A tryptophan sits at one side of a patch of beta strands on the target, a toxin, with two tyrosines, several small hydrophobic side chains and a scattering of acidic groups filling out the site. The binder is a nanobody that meets this surface with all three of its CDR loops. Every structure and binding outcome here is a computational prediction, and none comes from an assay.

The target sequence: MEIHRSARKHGVADADILHAAERYVVAYSLDDDGPPWRELRLGPGGAGNLLEIVVLLLDDGTELIIHAMRMRSQYRDLLP

The starting nanobody: QVQLVESGGGLVQAGGSLRLSCAASGRTRPLILMGWYRQAPGKQRELVAAILTSGGTNYGDFVKGRFTISRGNAKNTVYLQMNSLSVEDTAVYYCAASQRVVFYGGNILQSTIQYWGQGTQVTVSS

Co-folded model of the target and the binder:
Amino acid sequence: MEIHRSARKHGVADADILHAAERYVVAYSLDDDGPPWRELRLGPGGAGNLLEIVVLLLDDGTELIIHAMRMRSQYRDLLP
Amino acid sequence: QVQLVESGGGLVQAGGSLRLSCAASGRTRPLILMGWYRQAPGKQRELVAAILTSGGTNYGDFVKGRFTISRGNAKNTVYLQMNSLSVEDTAVYYCAASQRVVFYGGNILQSTIQYWGQGTQVTVSS
């Protein structure tokens, strides 16, 4: 899993991005059509703050993280 | 809609092996979760194995390394290799898939699974 520089725009450290992308509590498909496909992941960073992560799934199997920041309230309804 | 088609079930001797397959009919979009649940008569449906688009896997505690889940290159086919089968593994095995996955207490929340197959019978004779 690779991190694109666009995912670093909001100042989240790479370790926290990877933690949330690997240990998410919710994953949700954002696109019906592709490739590529976007997958939203909601999960904690290393310190426990919830992050929103977007992973781009390419047709060759590559996973590229293109977005990471503290979870915005608009995604609260996706949580259990 | 997504339809799930299971194959590979049947009769097998204790200690034997089976390989289950499940294909999702649909477009090119990968399903976030694909996996297998089973139900024996008089019991509740239970997780056997699940695999995520991330490659992460979850197994039921009873699997104890005997079963392996894998995903096809297009990510719309899932396989369950079942080794060292015993009579306790006799059940109907259901393919499961979902565009959304939710974890509660570290476990997949079964109630959020969107698609289920018709089931394939696995019978293990002693």

Residues are numbered sequentially along each chain, not by an antibody scheme. In the starting binder's CDR1, Arg29 and Pro30 rest against target Trp37, while Ile32 lies across target Ala27, Tyr28, Ser29 and Glu39. Thr53 of CDR2 hydrogen-bonds to that glutamate. CDR3 runs alongside a target strand, pairing the backbones of its Gln99, Val101 and Phe103 with target Ser29, Ala27 and Val25. Each variant is built from and compared with the incumbent, the best design so far.

R29K, in CDR1, leaves predicted binding about the same, so arginine stays. Lysine keeps the salt bridge to target Asp32 and the contact with Trp37, and adds hydrogen bonds to Ser29 and the Asp31 backbone. Either long, positive side chain seems to suit this acidic loop.

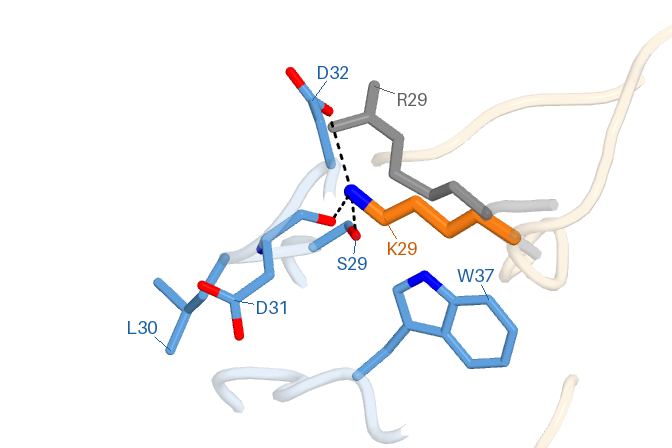
R29K beside target Ser29, Asp31, Asp32 and Trp37, with the old side chain gray, the new one orange and target residues blue. Here and below, any dashes link polar atoms that lie close in one sampled model; some don't hold up in repeat predictions, and the text doesn't count them.

Q99D, in CDR3, makes predicted binding far stronger and is carried forward. Aspartate keeps glutamine's backbone hydrogen bond with target Ser29, while binder Arg100 loses its bond to the backbone of target Leu78. These contacts do not explain the gain.

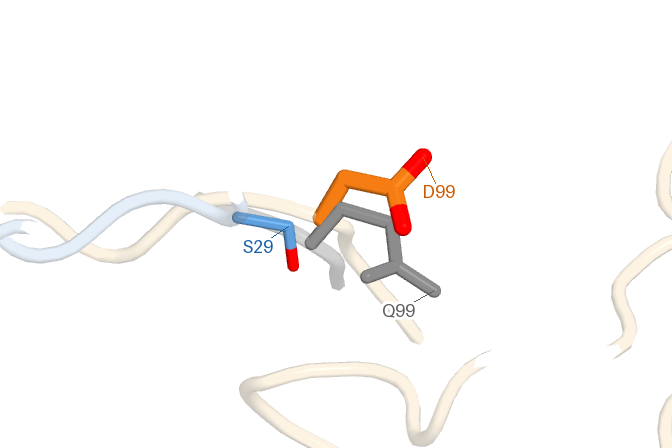
Q99D beside target Ser29.

S54L, in CDR2, is disfavored by the calculation. Serine only grazes target Arg41 and Glu63, whereas leucine presses against both. A greasy side chain may be a poor neighbor for charged groups that prefer water.

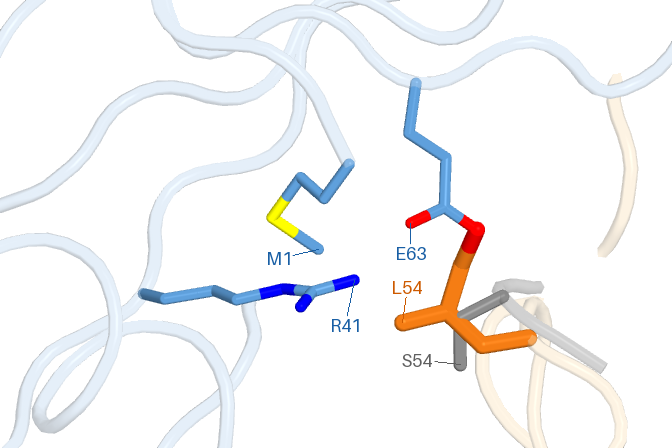
S54L with target Met1, Arg41 and Glu63.

L52I, also in CDR2, is inferior by the score. Isoleucine turns a glancing contact with target Tyr24 into a closer one, but branching next to the backbone may fit this position less comfortably.

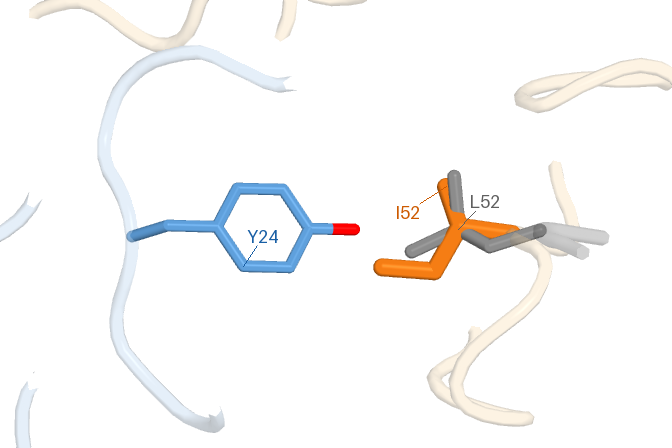
L52I next to target Tyr24.

P30F+I32F is predicted to impair binding severely. Proline sits against target Trp37 and isoleucine against the strand bearing Ala27, but with two phenylalanines the binder cannot be placed reliably. Crowding is plausible, though the pair does not show which replacement is responsible.

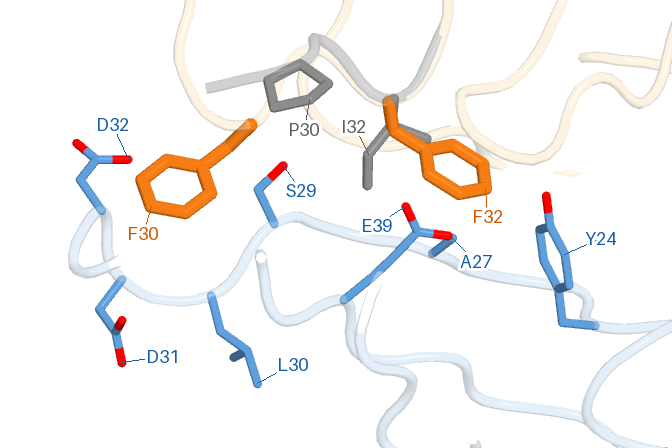
P30F+I32F laid onto the incumbent's pose, near target Ala27, Ser29, Asp32 and Glu39.

With R29N+F103W, predicted binding is far weaker, and no dependable pose emerges. Asparagine lacks the charge that arginine offers target Asp32, and tryptophan needs more room than phenylalanine beside target Tyr24 and Val25. Either could be costly.

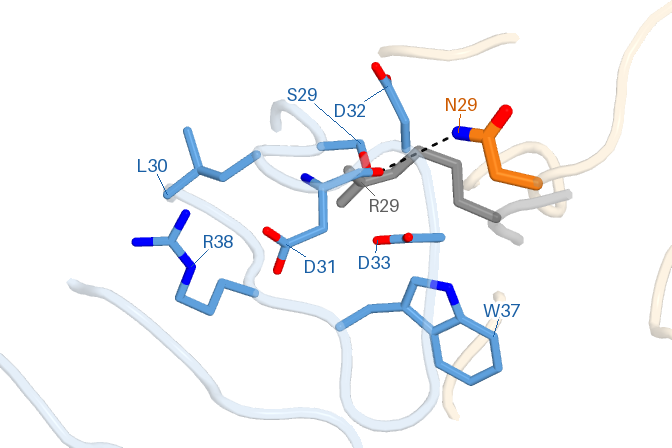
R29N with target Ser29, Asp31, Asp32 and Trp37.

The calculation strongly disfavors I32F+V101F. Both original side chains touch target Ala27, one from CDR1 and one from CDR3. The variant's position on the target is uncertain, perhaps because two rings cannot share that space.

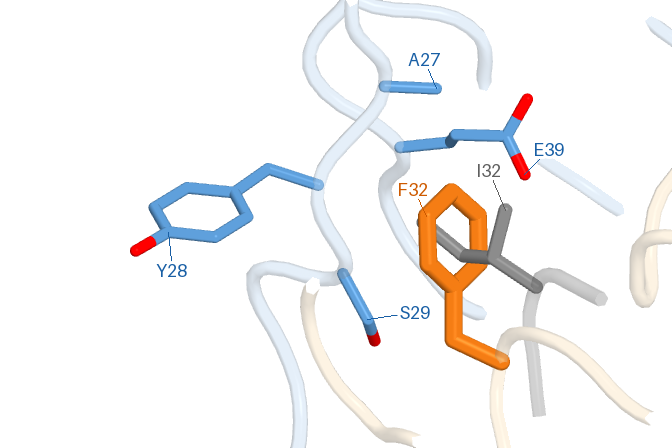
I32F with target Ala27, Tyr28, Ser29 and Glu39.

I32D is far inferior by the score. Isoleucine's packing across the target strand gives way to a complex that cannot be modelled with confidence. Aspartate removes hydrophobic surface and would put a negative charge near target Glu39, both likely penalties.

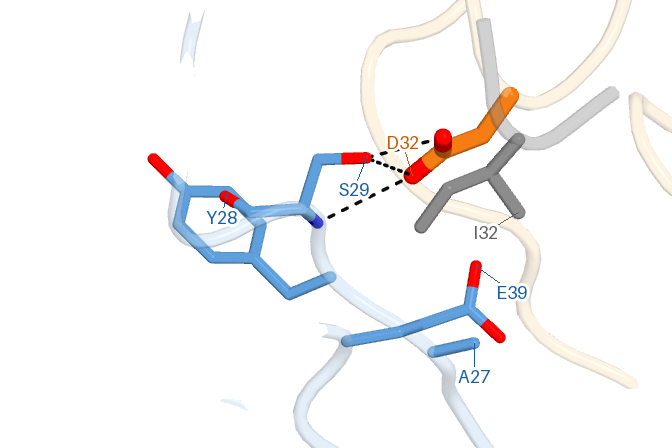
I32D near target Ala27, Tyr28, Ser29 and Glu39.

T53V, in CDR2, weakens predicted binding. Threonine hydrogen-bonds to target Glu39 and touches Leu57, while valine holds no consistent contact, and binder Arg29 also loses its bond to target Ser29. Since valine has nearly the same shape as threonine, the hydroxyl probably matters.

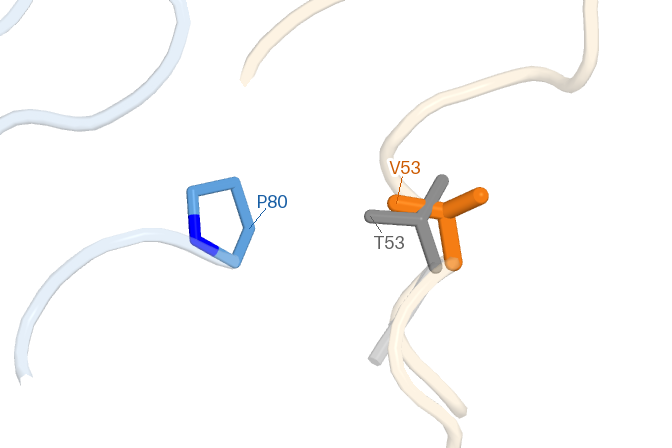
T53V with target Pro80, the earlier binder laid onto the new pose.

F103L, in CDR3, is predicted to impair binding. Leucine still touches target Tyr24 and Val25 and keeps the backbone bond to the latter, but neighboring binder Val102 loses contact with target Val26. The broader aromatic ring may seat this end of the loop better.

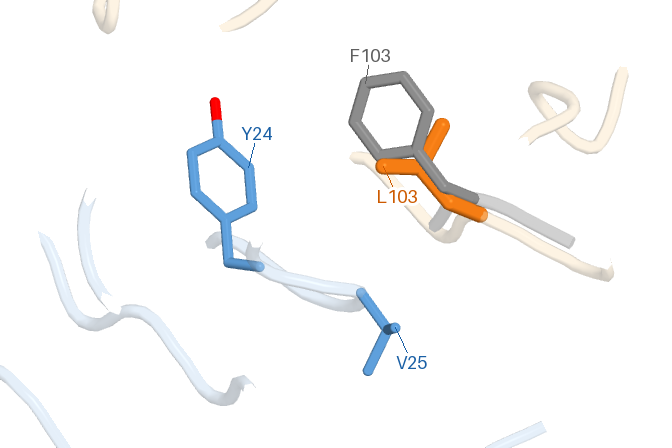
F103L against target Tyr24 and Val25.

L52H is disfavored by the calculation. Where leucine only brushes target Tyr24, histidine leans on it and hydrogen-bonds to both Tyr24 and Glu39. The new bonds may not repay the cost of taking polar groups out of water.

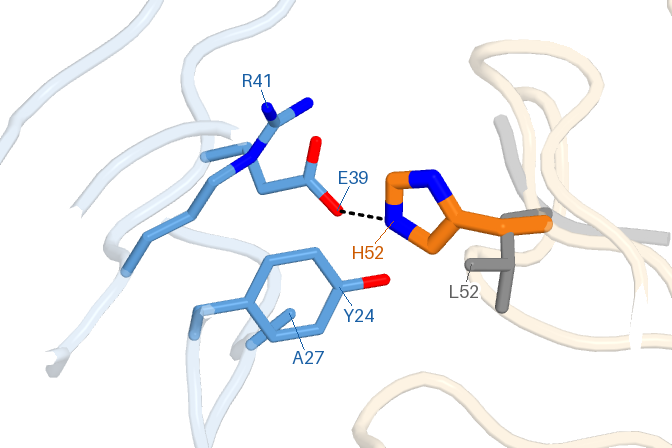
L52H with target Tyr24, Ala27, Glu39 and Arg41.

R100I, in CDR3, is predicted to improve binding and joins Q99D in the incumbent. Isoleucine keeps arginine's contact with target Tyr28 and adds Val26, suggesting that a compact hydrophobic side chain suits this face of the strand. Binder Asp99 also settles against target Ser29, while binder Arg29 gives up its hydrogen bond to that serine.

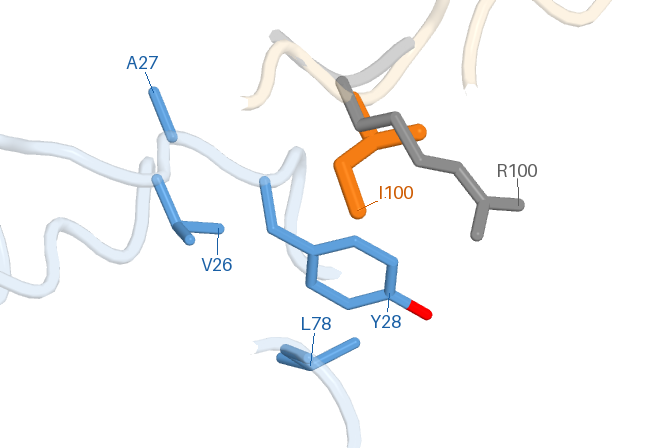
R100I with target Val26, Ala27, Tyr28 and Leu78.

L52I, made on this new incumbent, again gives weaker predicted binding. This time both side chains merely skim target Tyr24, and the differences lie elsewhere. Binder Arg29 trades hydrogen bonds to the backbones of target Leu30 and Arg38 for a bond to Ser29 and packing with Asp32. Binder Asp99 also loses one bond to target Ser29, so the replacement may shift how the nanobody sits.

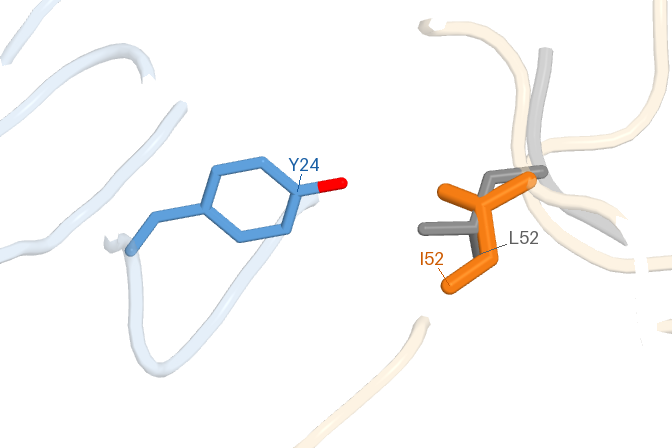
L52I beside target Tyr24.

I32F alone is far inferior by the score. Isoleucine covers target Ala27 through Ser29, whereas phenylalanine yields no trustworthy pose, presumably for lack of room. This replacement could by itself account for the two earlier pairs that contain it, which leaves P30F and V101F unjudged.

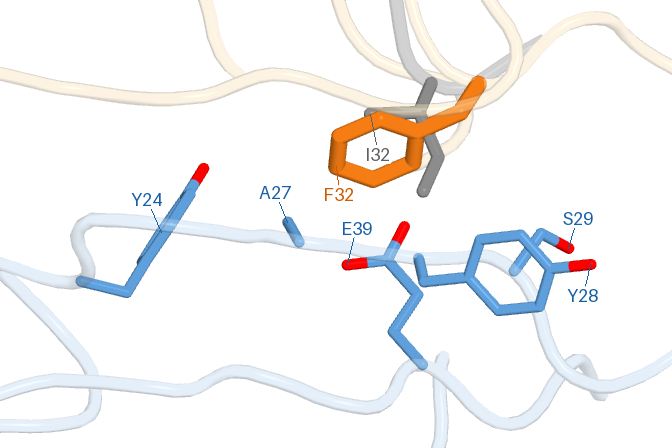
I32F with target Tyr24, Ala27, Tyr28, Ser29 and Glu39.

V101K+V102M, in CDR3, makes predicted binding much weaker. In the incumbent, Val101 pairs with target Ala27 and Val102 touches target Val26 and Pro80, but the variant has no well-defined placement. Longer side chains, one of them charged, may disrupt the strand pairing, though their effects cannot be separated.

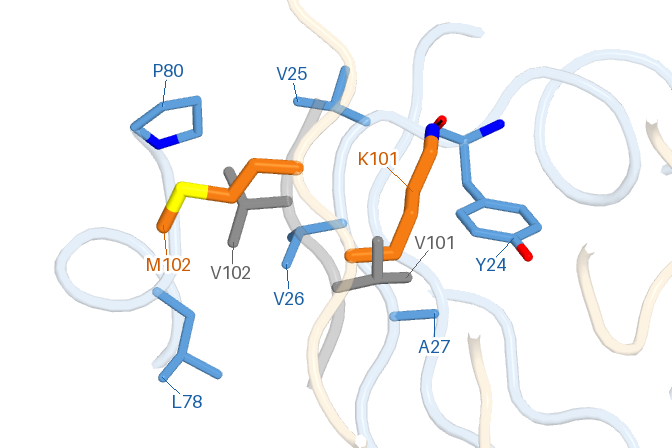
V101K+V102M near target Val25, Val26, Ala27 and Pro80.

D99N+I100F is heavily disfavored by the calculation. Asparagine retains the hydrogen bonds to target Ser29 but not the packing, and phenylalanine touches target Tyr28 but not Val26. Binder Arg29 regains its bond to target Ser29 while losing the Asp32 salt bridge and the Leu30 backbone bond. Either replacement could drive the loss.

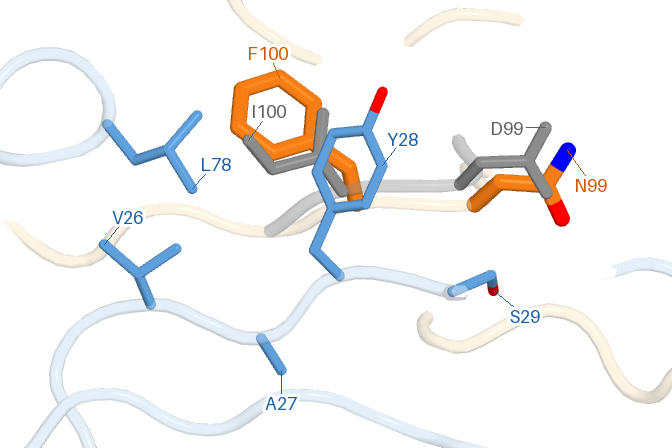
D99N+I100F with target Val26, Tyr28 and Ser29.

For R29E+I100N, predicted binding is weaker, and the nanobody adopts a different pose. Glutamate keeps none of arginine's contacts, plausibly because target Asp31 and Asp32 repel it. Asparagine lies against target Tyr24 and Val25 in place of Val26 and Tyr28. Neither replacement can be blamed alone.

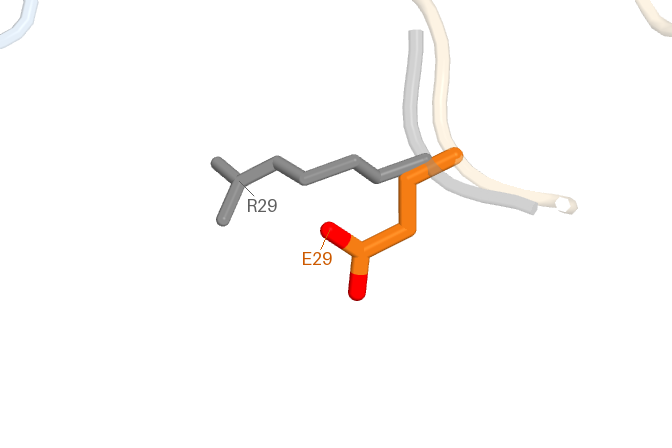
R29E with the earlier binder laid onto the new pose and no target residue near enough to draw.

I32V+S54N is superior by the score, and both replacements are kept. Valine preserves the packing on target Ala27, Tyr28 and Ser29 but no longer reaches Glu39. Asparagine stays peripheral, grazing target Glu22, Tyr24 and Arg41 as well as Glu63, which serine also brushes. Binder Pro30 now touches target Leu57 and binder Thr53 rests against Glu39, although binder Asp99 loses one bond to target Ser29. The smaller valine may let its neighbors settle closer, but the gain belongs to the pair.

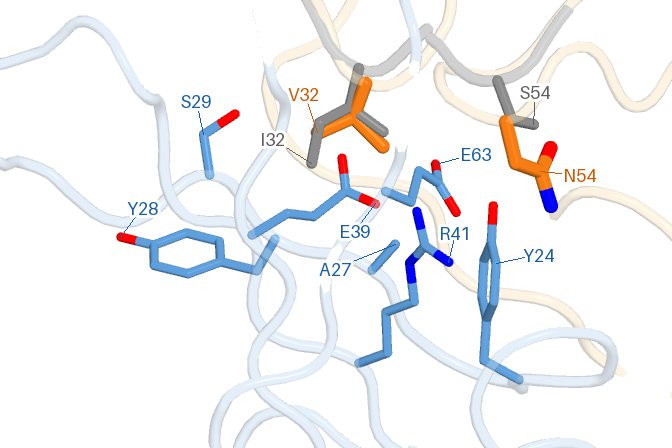
I32V+S54N with target Ala27, Tyr28, Ser29, Glu39, Arg41 and Glu63.

The best design of the series is I32V+S54N+Q99D+R100I. Its predicted binding is far stronger than that of the starting nanobody, and its interface is modelled with confidence.

Its sequence: QVQLVESGGGLVQAGGSLRLSCAASGRTRPLVLMGWYRQAPGKQRELVAAILTNGGTNYGDFVKGRFTISRGNAKNTVYLQMNSLSVEDTAVYYCAASDIVVFYGGNILQSTIQYWGQGTQVTVSS

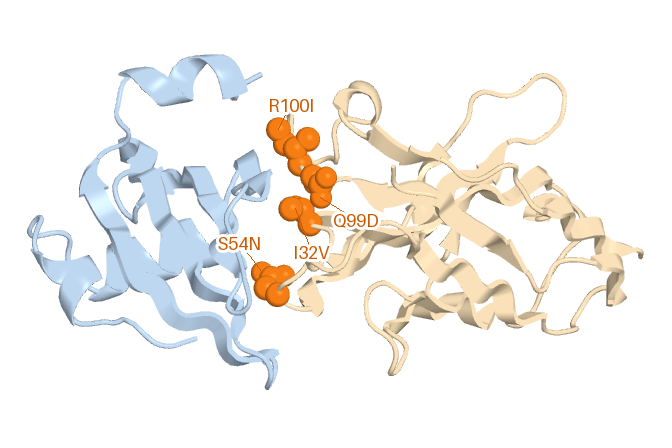
The final complex, with the target pale blue, the binder pale orange and side chains that differ from the start as orange spheres.

On this target, the predictions favor a CDR3 that pairs its backbone with target Val25, Ala27 and Ser29 through binder positions 103, 101 and 99. They prefer aspartate to glutamine at 99, for reasons the contacts leave open, followed by a hydrophobic run. Isoleucine at 100 covers target Val26 and Tyr28, valines fill 101 and 102, phenylalanine at 103 meets target Tyr24 and Val25, and tyrosine at 104 touches target Pro80.

In CDR1, they favor a positive side chain at 29 for target Asp32 and Trp37, with proline alongside, and a small, branched hydrophobic residue at 32. In CDR2, they favor leucine at 52, threonine at 53 for target Glu39, and a small polar residue at 54. The calculations argue most clearly against an aromatic ring or a negative charge at binder position 32. They also caution against adding contacts for their own sake at 52 and 54, where closer packing comes with weaker predicted binding.